# Binder design against a WXG100 family protein from Chloroflexota

A phenylalanine, flanked by small glycine and alanine residues, marked the middle of a largely hydrophobic, helical site on this WXG100 family type VII secretion target. The starting design was a 94-residue helical minibinder. Every structure here was computed, and each reported effect rested on a model's assessment of the interface rather than on measurement.

Target sequence: MFSHEEIKLDYGMAEAMIQSFKAGHQELQQASGNMKKIADQLESGALLGKGGEAFVDAINGGLVPSINKLAEKFEELAGDVQDAVRFMQQADKRAKSKF

Starting binder: SKSKQTIEIIKQMLKAVEILLKIVKKMAAASGDEQIAGVIEPLKEMKKALSKALKEEEEEEEEGEEEGEDEEVEKLFEQLAKMFMDLKEKISSL

Modelled complex:
Amino acid sequence: MFSHEEIKLDYGMAEAMIQSFKAGHQELQQASGNMKKIADQLESGALLGKGGEAFVDAINGGLVPSINKLAEKFEELAGDVQDAVRFMQQADKRAKSKF
Amino acid sequence: SKSKQTIEIIKQMLKAVEILLKIVKKMAAASGDEQIAGVIEPLKEMKKALSKALKEEEEEEEEGEEEGEDEEVEKLFEQLAKMFMDLKEKISSL
Repeated sequence: MFSHEEIKLDYGMAEAMIQSFKAGHQELQQASGNMKKIADQLESGALLGKGGEAFVDAINGGLVPSINKLAEKFEELAGDVQDAVRFMQQADKRAKSKF
Repeated sequence: SKSKQTIEIIKQMLKAVEILLKIVKKMAAASGDEQIAGVIEPLKEMKKALSKALKEEEEEEEEGEEEGEDEEVEKLFEQLAKMFMDLKEKISSL
């Protein structure tokens, strides 16, 4: 049987998870932009041998899409935790309304 | 110079990979998601490759050994390219 204090702890942990996933999403978007800048530097610079061309292609076609996919996943996880919080809040309101 | 440009690019990449690794470790712990945690080892290998390359490039610049540098840089970039495409495949299942 959960006490009121235990319900508050679960809610606080859920809010910390939501904030963490949203912060991770923002940080990954910044990382994606930084990687594009590195690819642009290579394209404008003198390092365009076979390895340089493959590296630029792999940044733009592999790494950047991977970072964006991770960012999408973190946004989805934040949403899932938000839904769980709404469910816990509805359960708490039902319990309180019986008094 | 070409050597200094190479070192600067490697430094920027190492910093970027370190940031990614930090973010992924934090998210794996917060989510308990094994697929996210599976991204940690590829990022660690990328960090190791970049750290080793940076150390070797800085030592070669000091000694003035520039011709071998171009071939080693080409191999590094090809290695990283393969790592990035492998990462994409691993992440596509998320």

That phenylalanine, target F55, lay against binder M13, F77, L80 and F84. Binder helix 1 reached from target L47 to F21, while helix 3 ran from target G49 to L70. Each candidate made replacements in the reference, meaning the best design up to that point.

## 1. M27L/A30L

The binder was modified through M27L/A30L, and its predicted affinity fell. In helix 1, L27 kept target F74 but traded F21 for K73, while L30 met F21 as alanine had. Extra bulk may have suited this aromatic patch poorly. The starting design remained the reference.

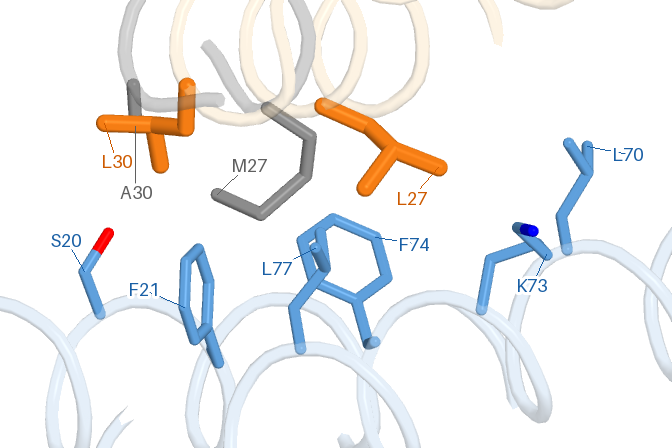
M27L/A30L near target F21, K73 and F74, with old side chains gray, new ones orange and target residues blue. Only one of the repeated predictions is pictured each time, with dashes for its possible hydrogen bonds; the discussion ignores those that don't recur across predictions.

## 2. L20Y/E74K/A81I/F84R

In terms of predicted binding, L20Y/E74K/A81I/F84R made the binder far inferior to the reference. No reliable complex emerged. Binder F84 had covered target F55, A58, I59 and L63, a nonpolar surface presumably ill suited to arginine, but any of the replacements could have contributed.

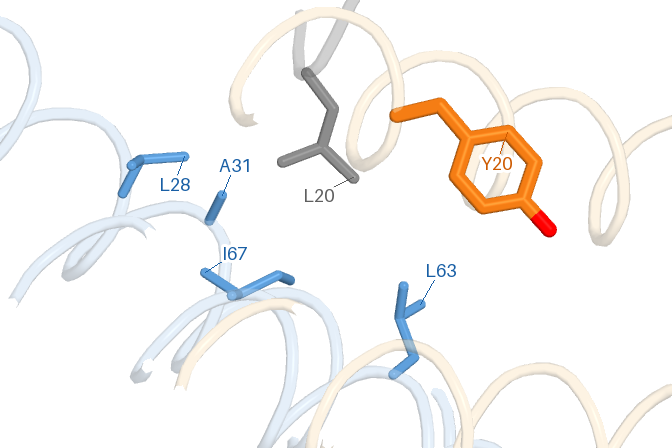
L20Y, laid onto the earlier pose, near target L28, A31, L63 and I67.

## 3. Q12F/L20Y

The Q12F/L20Y variant's predicted affinity was far lower than the reference's. Binder F12 touched target I38, as glutamine had. Y20 kept target I67, added L28 and L63, and hydrogen-bonded to S66. However, binder M13 lost target M35 and binder F77 lost L42, suggesting that the larger rings disturbed packing elsewhere.

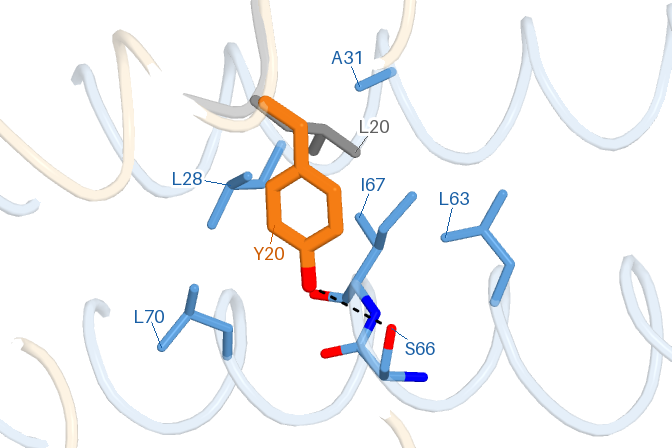
L20Y among target L28, L63, S66 and I67.

## 4. T6I/E74L/A81M/I91W

With T6I/E74L/A81M/I91W, recognition of the target was expected to deteriorate sharply. The model could not place the binder with confidence. Leucine could not reproduce binder E74's hydrogen bonds to the target backbone at K50 and G51, and tryptophan may have been too large where I91 had met target S66, K69 and L70.

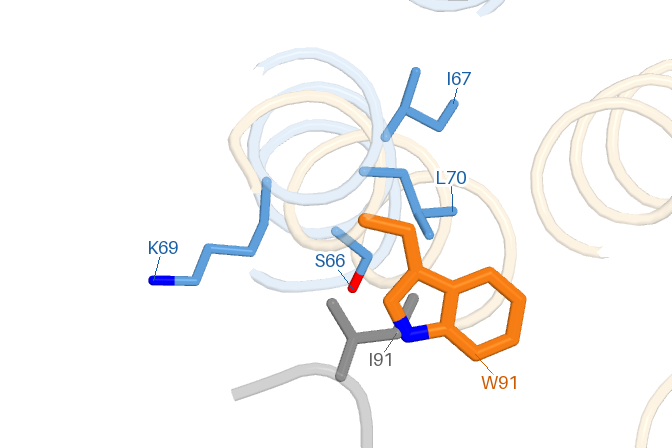
I91W, laid onto the earlier pose, near target S66, K69 and L70.

## 5. I19T/I91V

I19T/I91V altered helices 1 and 3, and predicted affinity rose. Binder position 19 had no stable contact before or after. The shorter V91 kept target S66 and K69 but released L70, while binder A16 gained M35 and binder L94 gained K69. The helices may have settled more closely. This candidate became the reference.

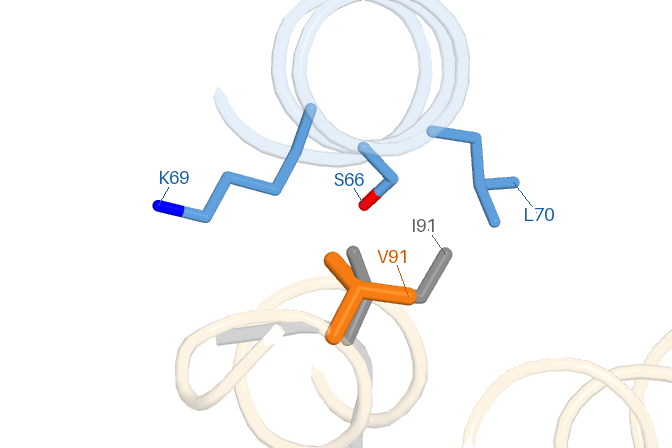
I91V beside target S66, K69 and L70.

## 6. I23Y/L87S

For modelled binding, I23Y/L87S left the binder far behind the reference. No dependable pose was found. Binder I23 had rested on target E27 and L28, where tyrosine may not have fitted, and serine removed most of the side chain that had met target S66.

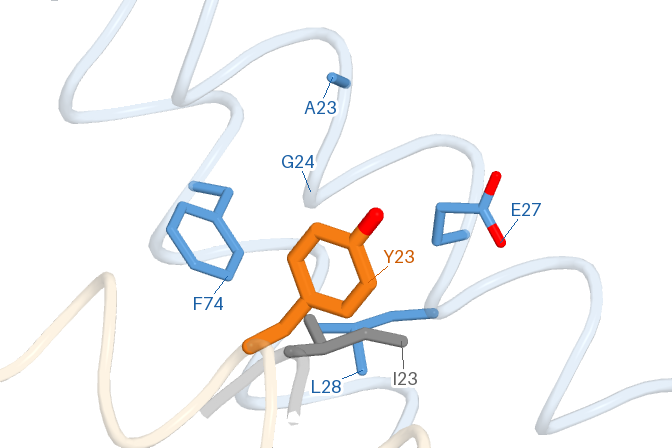
I23Y near target G24, E27, L28 and F74.

## 7. A16I/K22R/I23V/E74D

The A16I/K22R/I23V/E74D variant's computed affinity was higher than the reference's. Binder I16 extended alanine's contact with target M35 to A31 and N34. R22 formed a salt bridge with target E27 that lysine had not, and V23 added target G24. D74 gave up a backbone hydrogen bond to target G51, so the gain plausibly came from helix 1. All these replacements were carried forward.

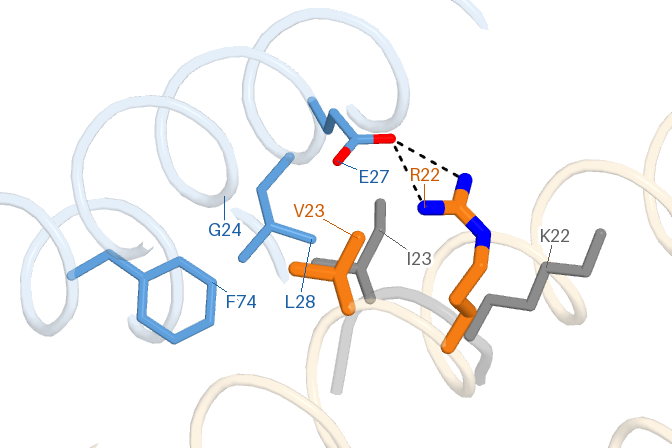
I23V and K22R near target G24, E27 and L28.

## 8. M13A/E56T

On making M13A/E56T, recognition was predicted to deteriorate. Binder M13 had reached target M35, I38 and F55, whereas alanine only grazed M35 and I38. Binder position 56 stayed off the interface, making lost hydrophobic packing the likelier cause in this design.

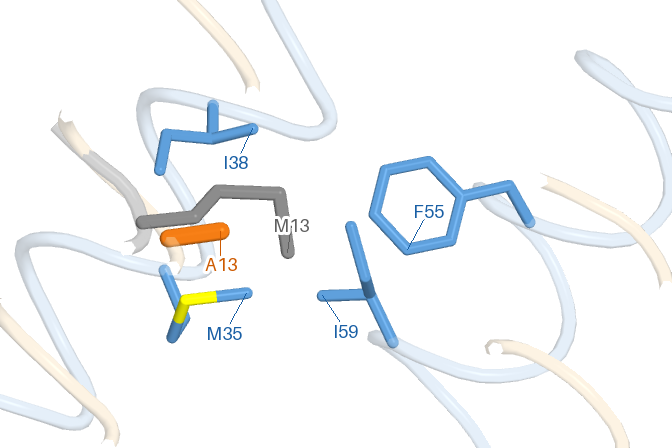
M13A facing target M35, I38, F55 and I59.

## 9. L20M/M27L

The binder received L20M/M27L, and its predicted affinity held steady. Binder M20 added target L28 to I67, and L27 retained F21 and F74. Both swaps roughly preserved size and hydrophobicity, which hinted that A30L had mattered in candidate 1. The reference stood.

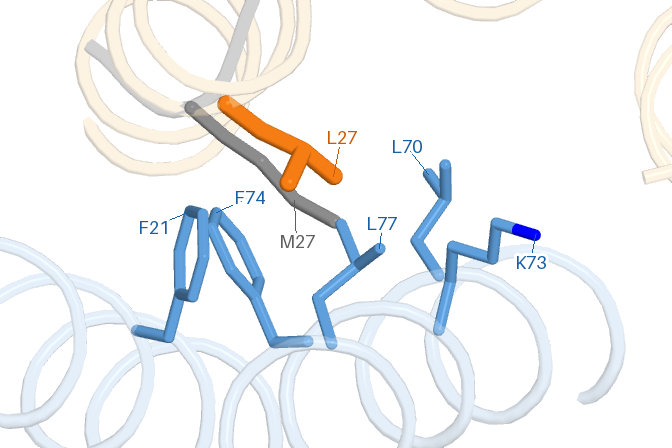
M27L near target F21 and F74.

## 10. A81L/V91M

In predicted binding, A81L/V91M made the binder far inferior to the reference. Binder A81 had only brushed target A54, F55 and A58; leucine pressed on A58, which binder F84 then lost. M91 lost target K69. Longer side chains may have propped helix 3 away from the target.

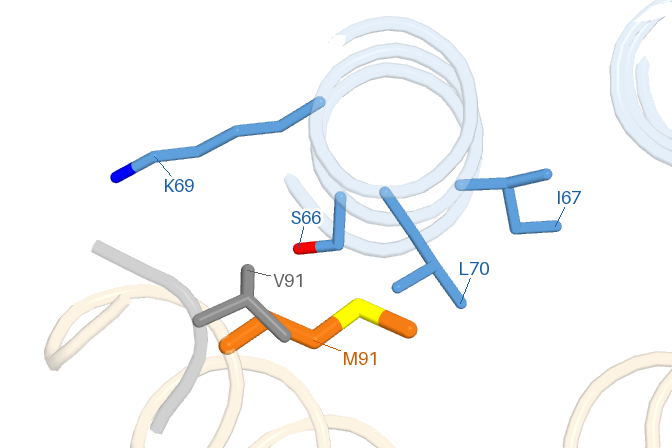
V91M near target S66, K69 and L70.

## 11. M27F/K88I

The M27F/K88I variant's modelled affinity was lower than the reference's. Binder F27 added target K73 and L77, but binder S31 lost F21. I88 touched target G62 and L63 without K88's hydrogen bonds to the G61 backbone and S66. Added nonpolar contact apparently did not offset the losses.

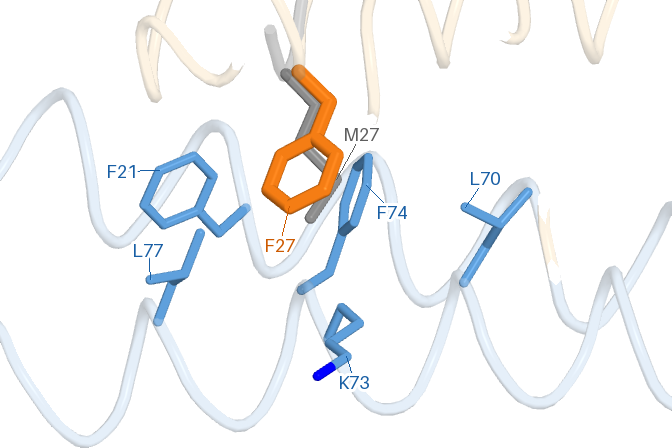
M27F among target F21, K73, F74 and L77.

## 12. I16L/R22K/M27I/V91A

With I16L/R22K/M27I/V91A, recognition was expected to weaken. Binder L16 and I27 kept their predecessors' partners. K22 lost the salt bridge to target E27, and A91 kept S66 but no longer reached K69 or L70. Either loss could have explained the decline.

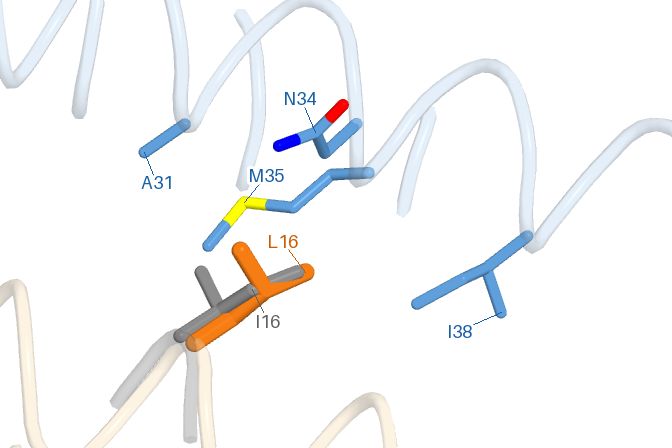
I16L against target A31, N34 and M35.

## 13. I9L/M27G

I9L/M27G changed both ends of helix 1, and predicted affinity rose. Binder L9 still met target L42, while G27 largely withdrew from F21 and F74. Binder I36 gained target K73 and binder L94 gained K69, though other contacts were lost. Removing bulk may have let helix 2 approach, but the contacts gave no clear explanation. This became the reference.

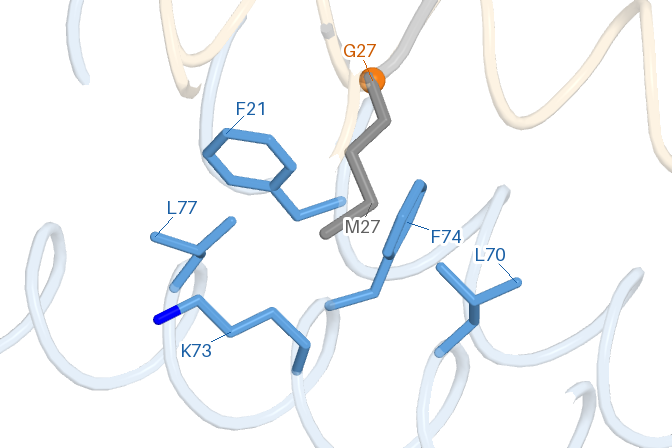
M27G near target F21, K73 and F74.

## 14. I16V/V39M/F84R/L87Y

In terms of computed binding, I16V/V39M/F84R/L87Y put the binder far below the reference. Binder R84 abandoned target F55, I59 and L63, Y87 moved from S66 to L63, and neighboring K88 lost its hydrogen bonds. V16 lost target N34, while M39 kept L70. Placing a charge on the hydrophobic patch was a likely contributor.

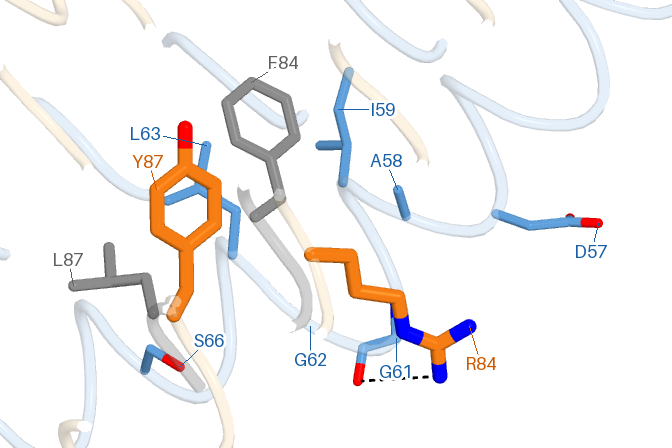
F84R and L87Y near target A58, G62, L63 and S66.

## 15. Q5M/L21I

The Q5M/L21I variant's predicted affinity was about the same as the reference's. Neither binder position engaged the target consistently before or after, which probably explained the indifference. Neither replacement was kept.

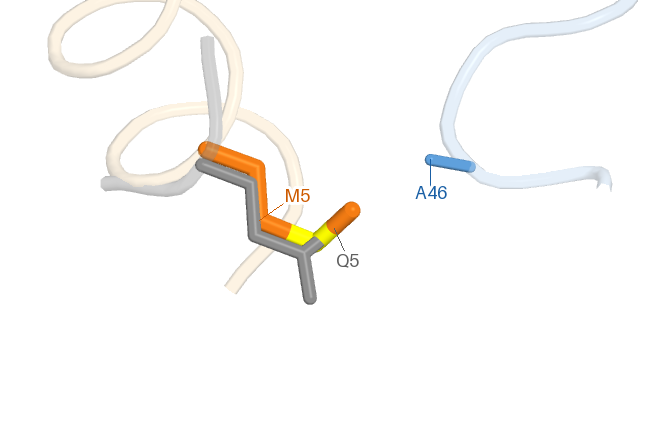
Q5M with target A46.

## 16. T19S/I36M/F84I/M85P

After T19S/I36M/F84I/M85P, recognition was expected to continue essentially unaltered. Binder I84 retained target F55, A58 and L63, suggesting that an aliphatic side chain could stand in for the ring. P85 lost target A58, M36 lost K73, and S19 remained marginal. The reference stood.

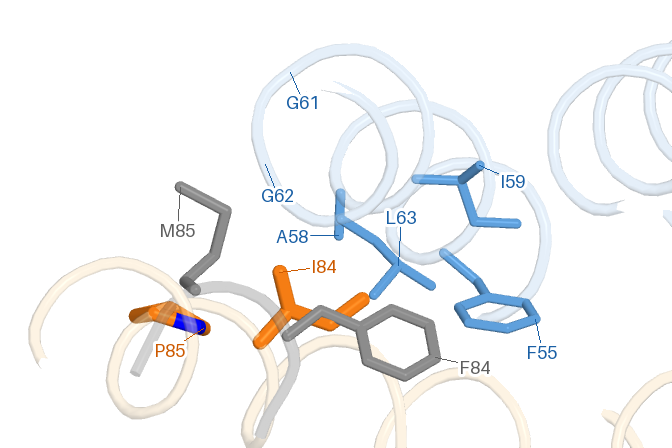
F84I and M85P near target F55, A58, G62 and L63.

## 17. Q5M/M13A

The binder was modified through Q5M/M13A, and its predicted affinity held steady. Binder A13 exchanged target I38 and F55 for M35, while M5 grazed Q41 and G45. Binder L9 gained target Q41 and binder Q12 gained I38, perhaps compensating. Given candidate 8, the value of M13 seemed to depend on its surroundings. The reference was retained.

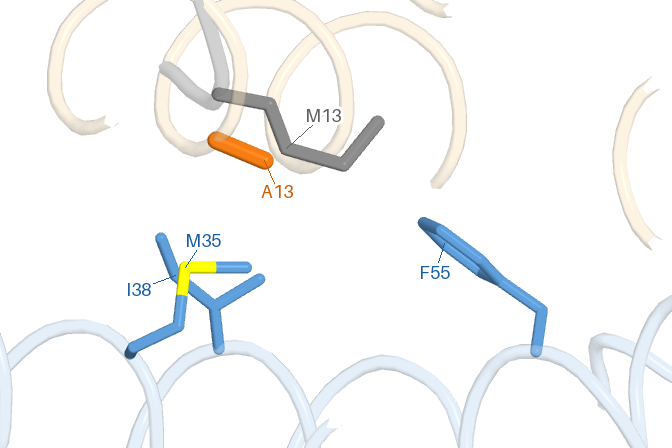
M13A near target M35, I38 and F55.

## 18. I36L/S92N

For predicted binding, I36L/S92N left the binder on par with the reference. In helix 2, L36 kept target F74 but released K73, which binder L94 picked up, possibly balancing the loss. N92 gave up only a faint contact with target K69.

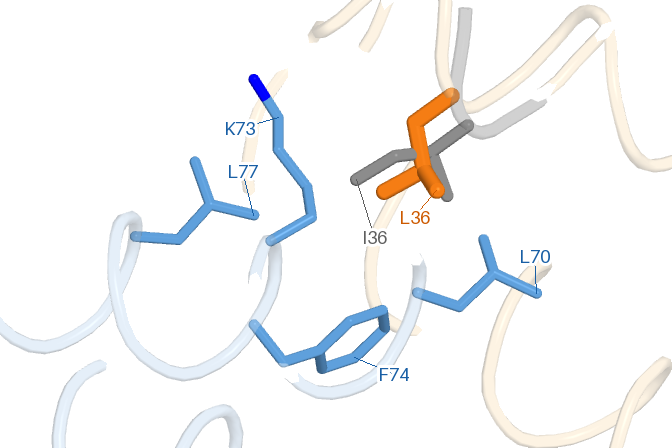
I36L near target K73 and F74.

## What the predictions favored

Candidate 13 was the best overall, carrying I9L/A16I/I19T/K22R/I23V/M27G/E74D/I91V. Its interface was modelled with confidence, and its predicted binding far exceeded that of the starting design.

Final binder: SKSKQTIELIKQMLKIVETLLRVVKKGAAASGDEQIAGVIEPLKEMKKALSKALKEEEEEEEEGEEEGEDEEVDKLFEQLAKMFMDLKEKVSSL

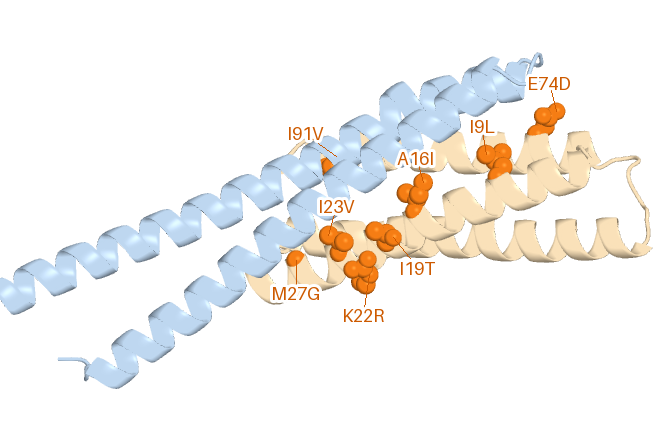
The final complex, with the target pale blue, the binder pale orange and side chains that differ from the start as orange spheres.

Most replacements were tested in groups, so individual preferences remained inferences. The predictions favored hydrophobic cover for target F55 from binder F77, L80 and position 84, where phenylalanine or isoleucine served. Along helix 1, they favored L9 on target L42, I16 on A31, N34 and M35, and leucine or methionine at 20 on I67. Binder M13 mattered in one setting but not another. The favored polar features were binder R22 paired with target E27, and binder K88 bonded to the target G61 backbone.

Elsewhere, modest size was preferred: valine at binder 23 and 91, alanine at 30 and 81, and glycine at 27, with an aliphatic residue at 36 against target F74. The changes to avoid were those seen only in candidates with much weaker predicted binding, notably tyrosine at binder 20 or 23, lysine or leucine at 74, larger residues at 81, arginine at 84, serine or tyrosine at 87, and methionine or tryptophan at 91.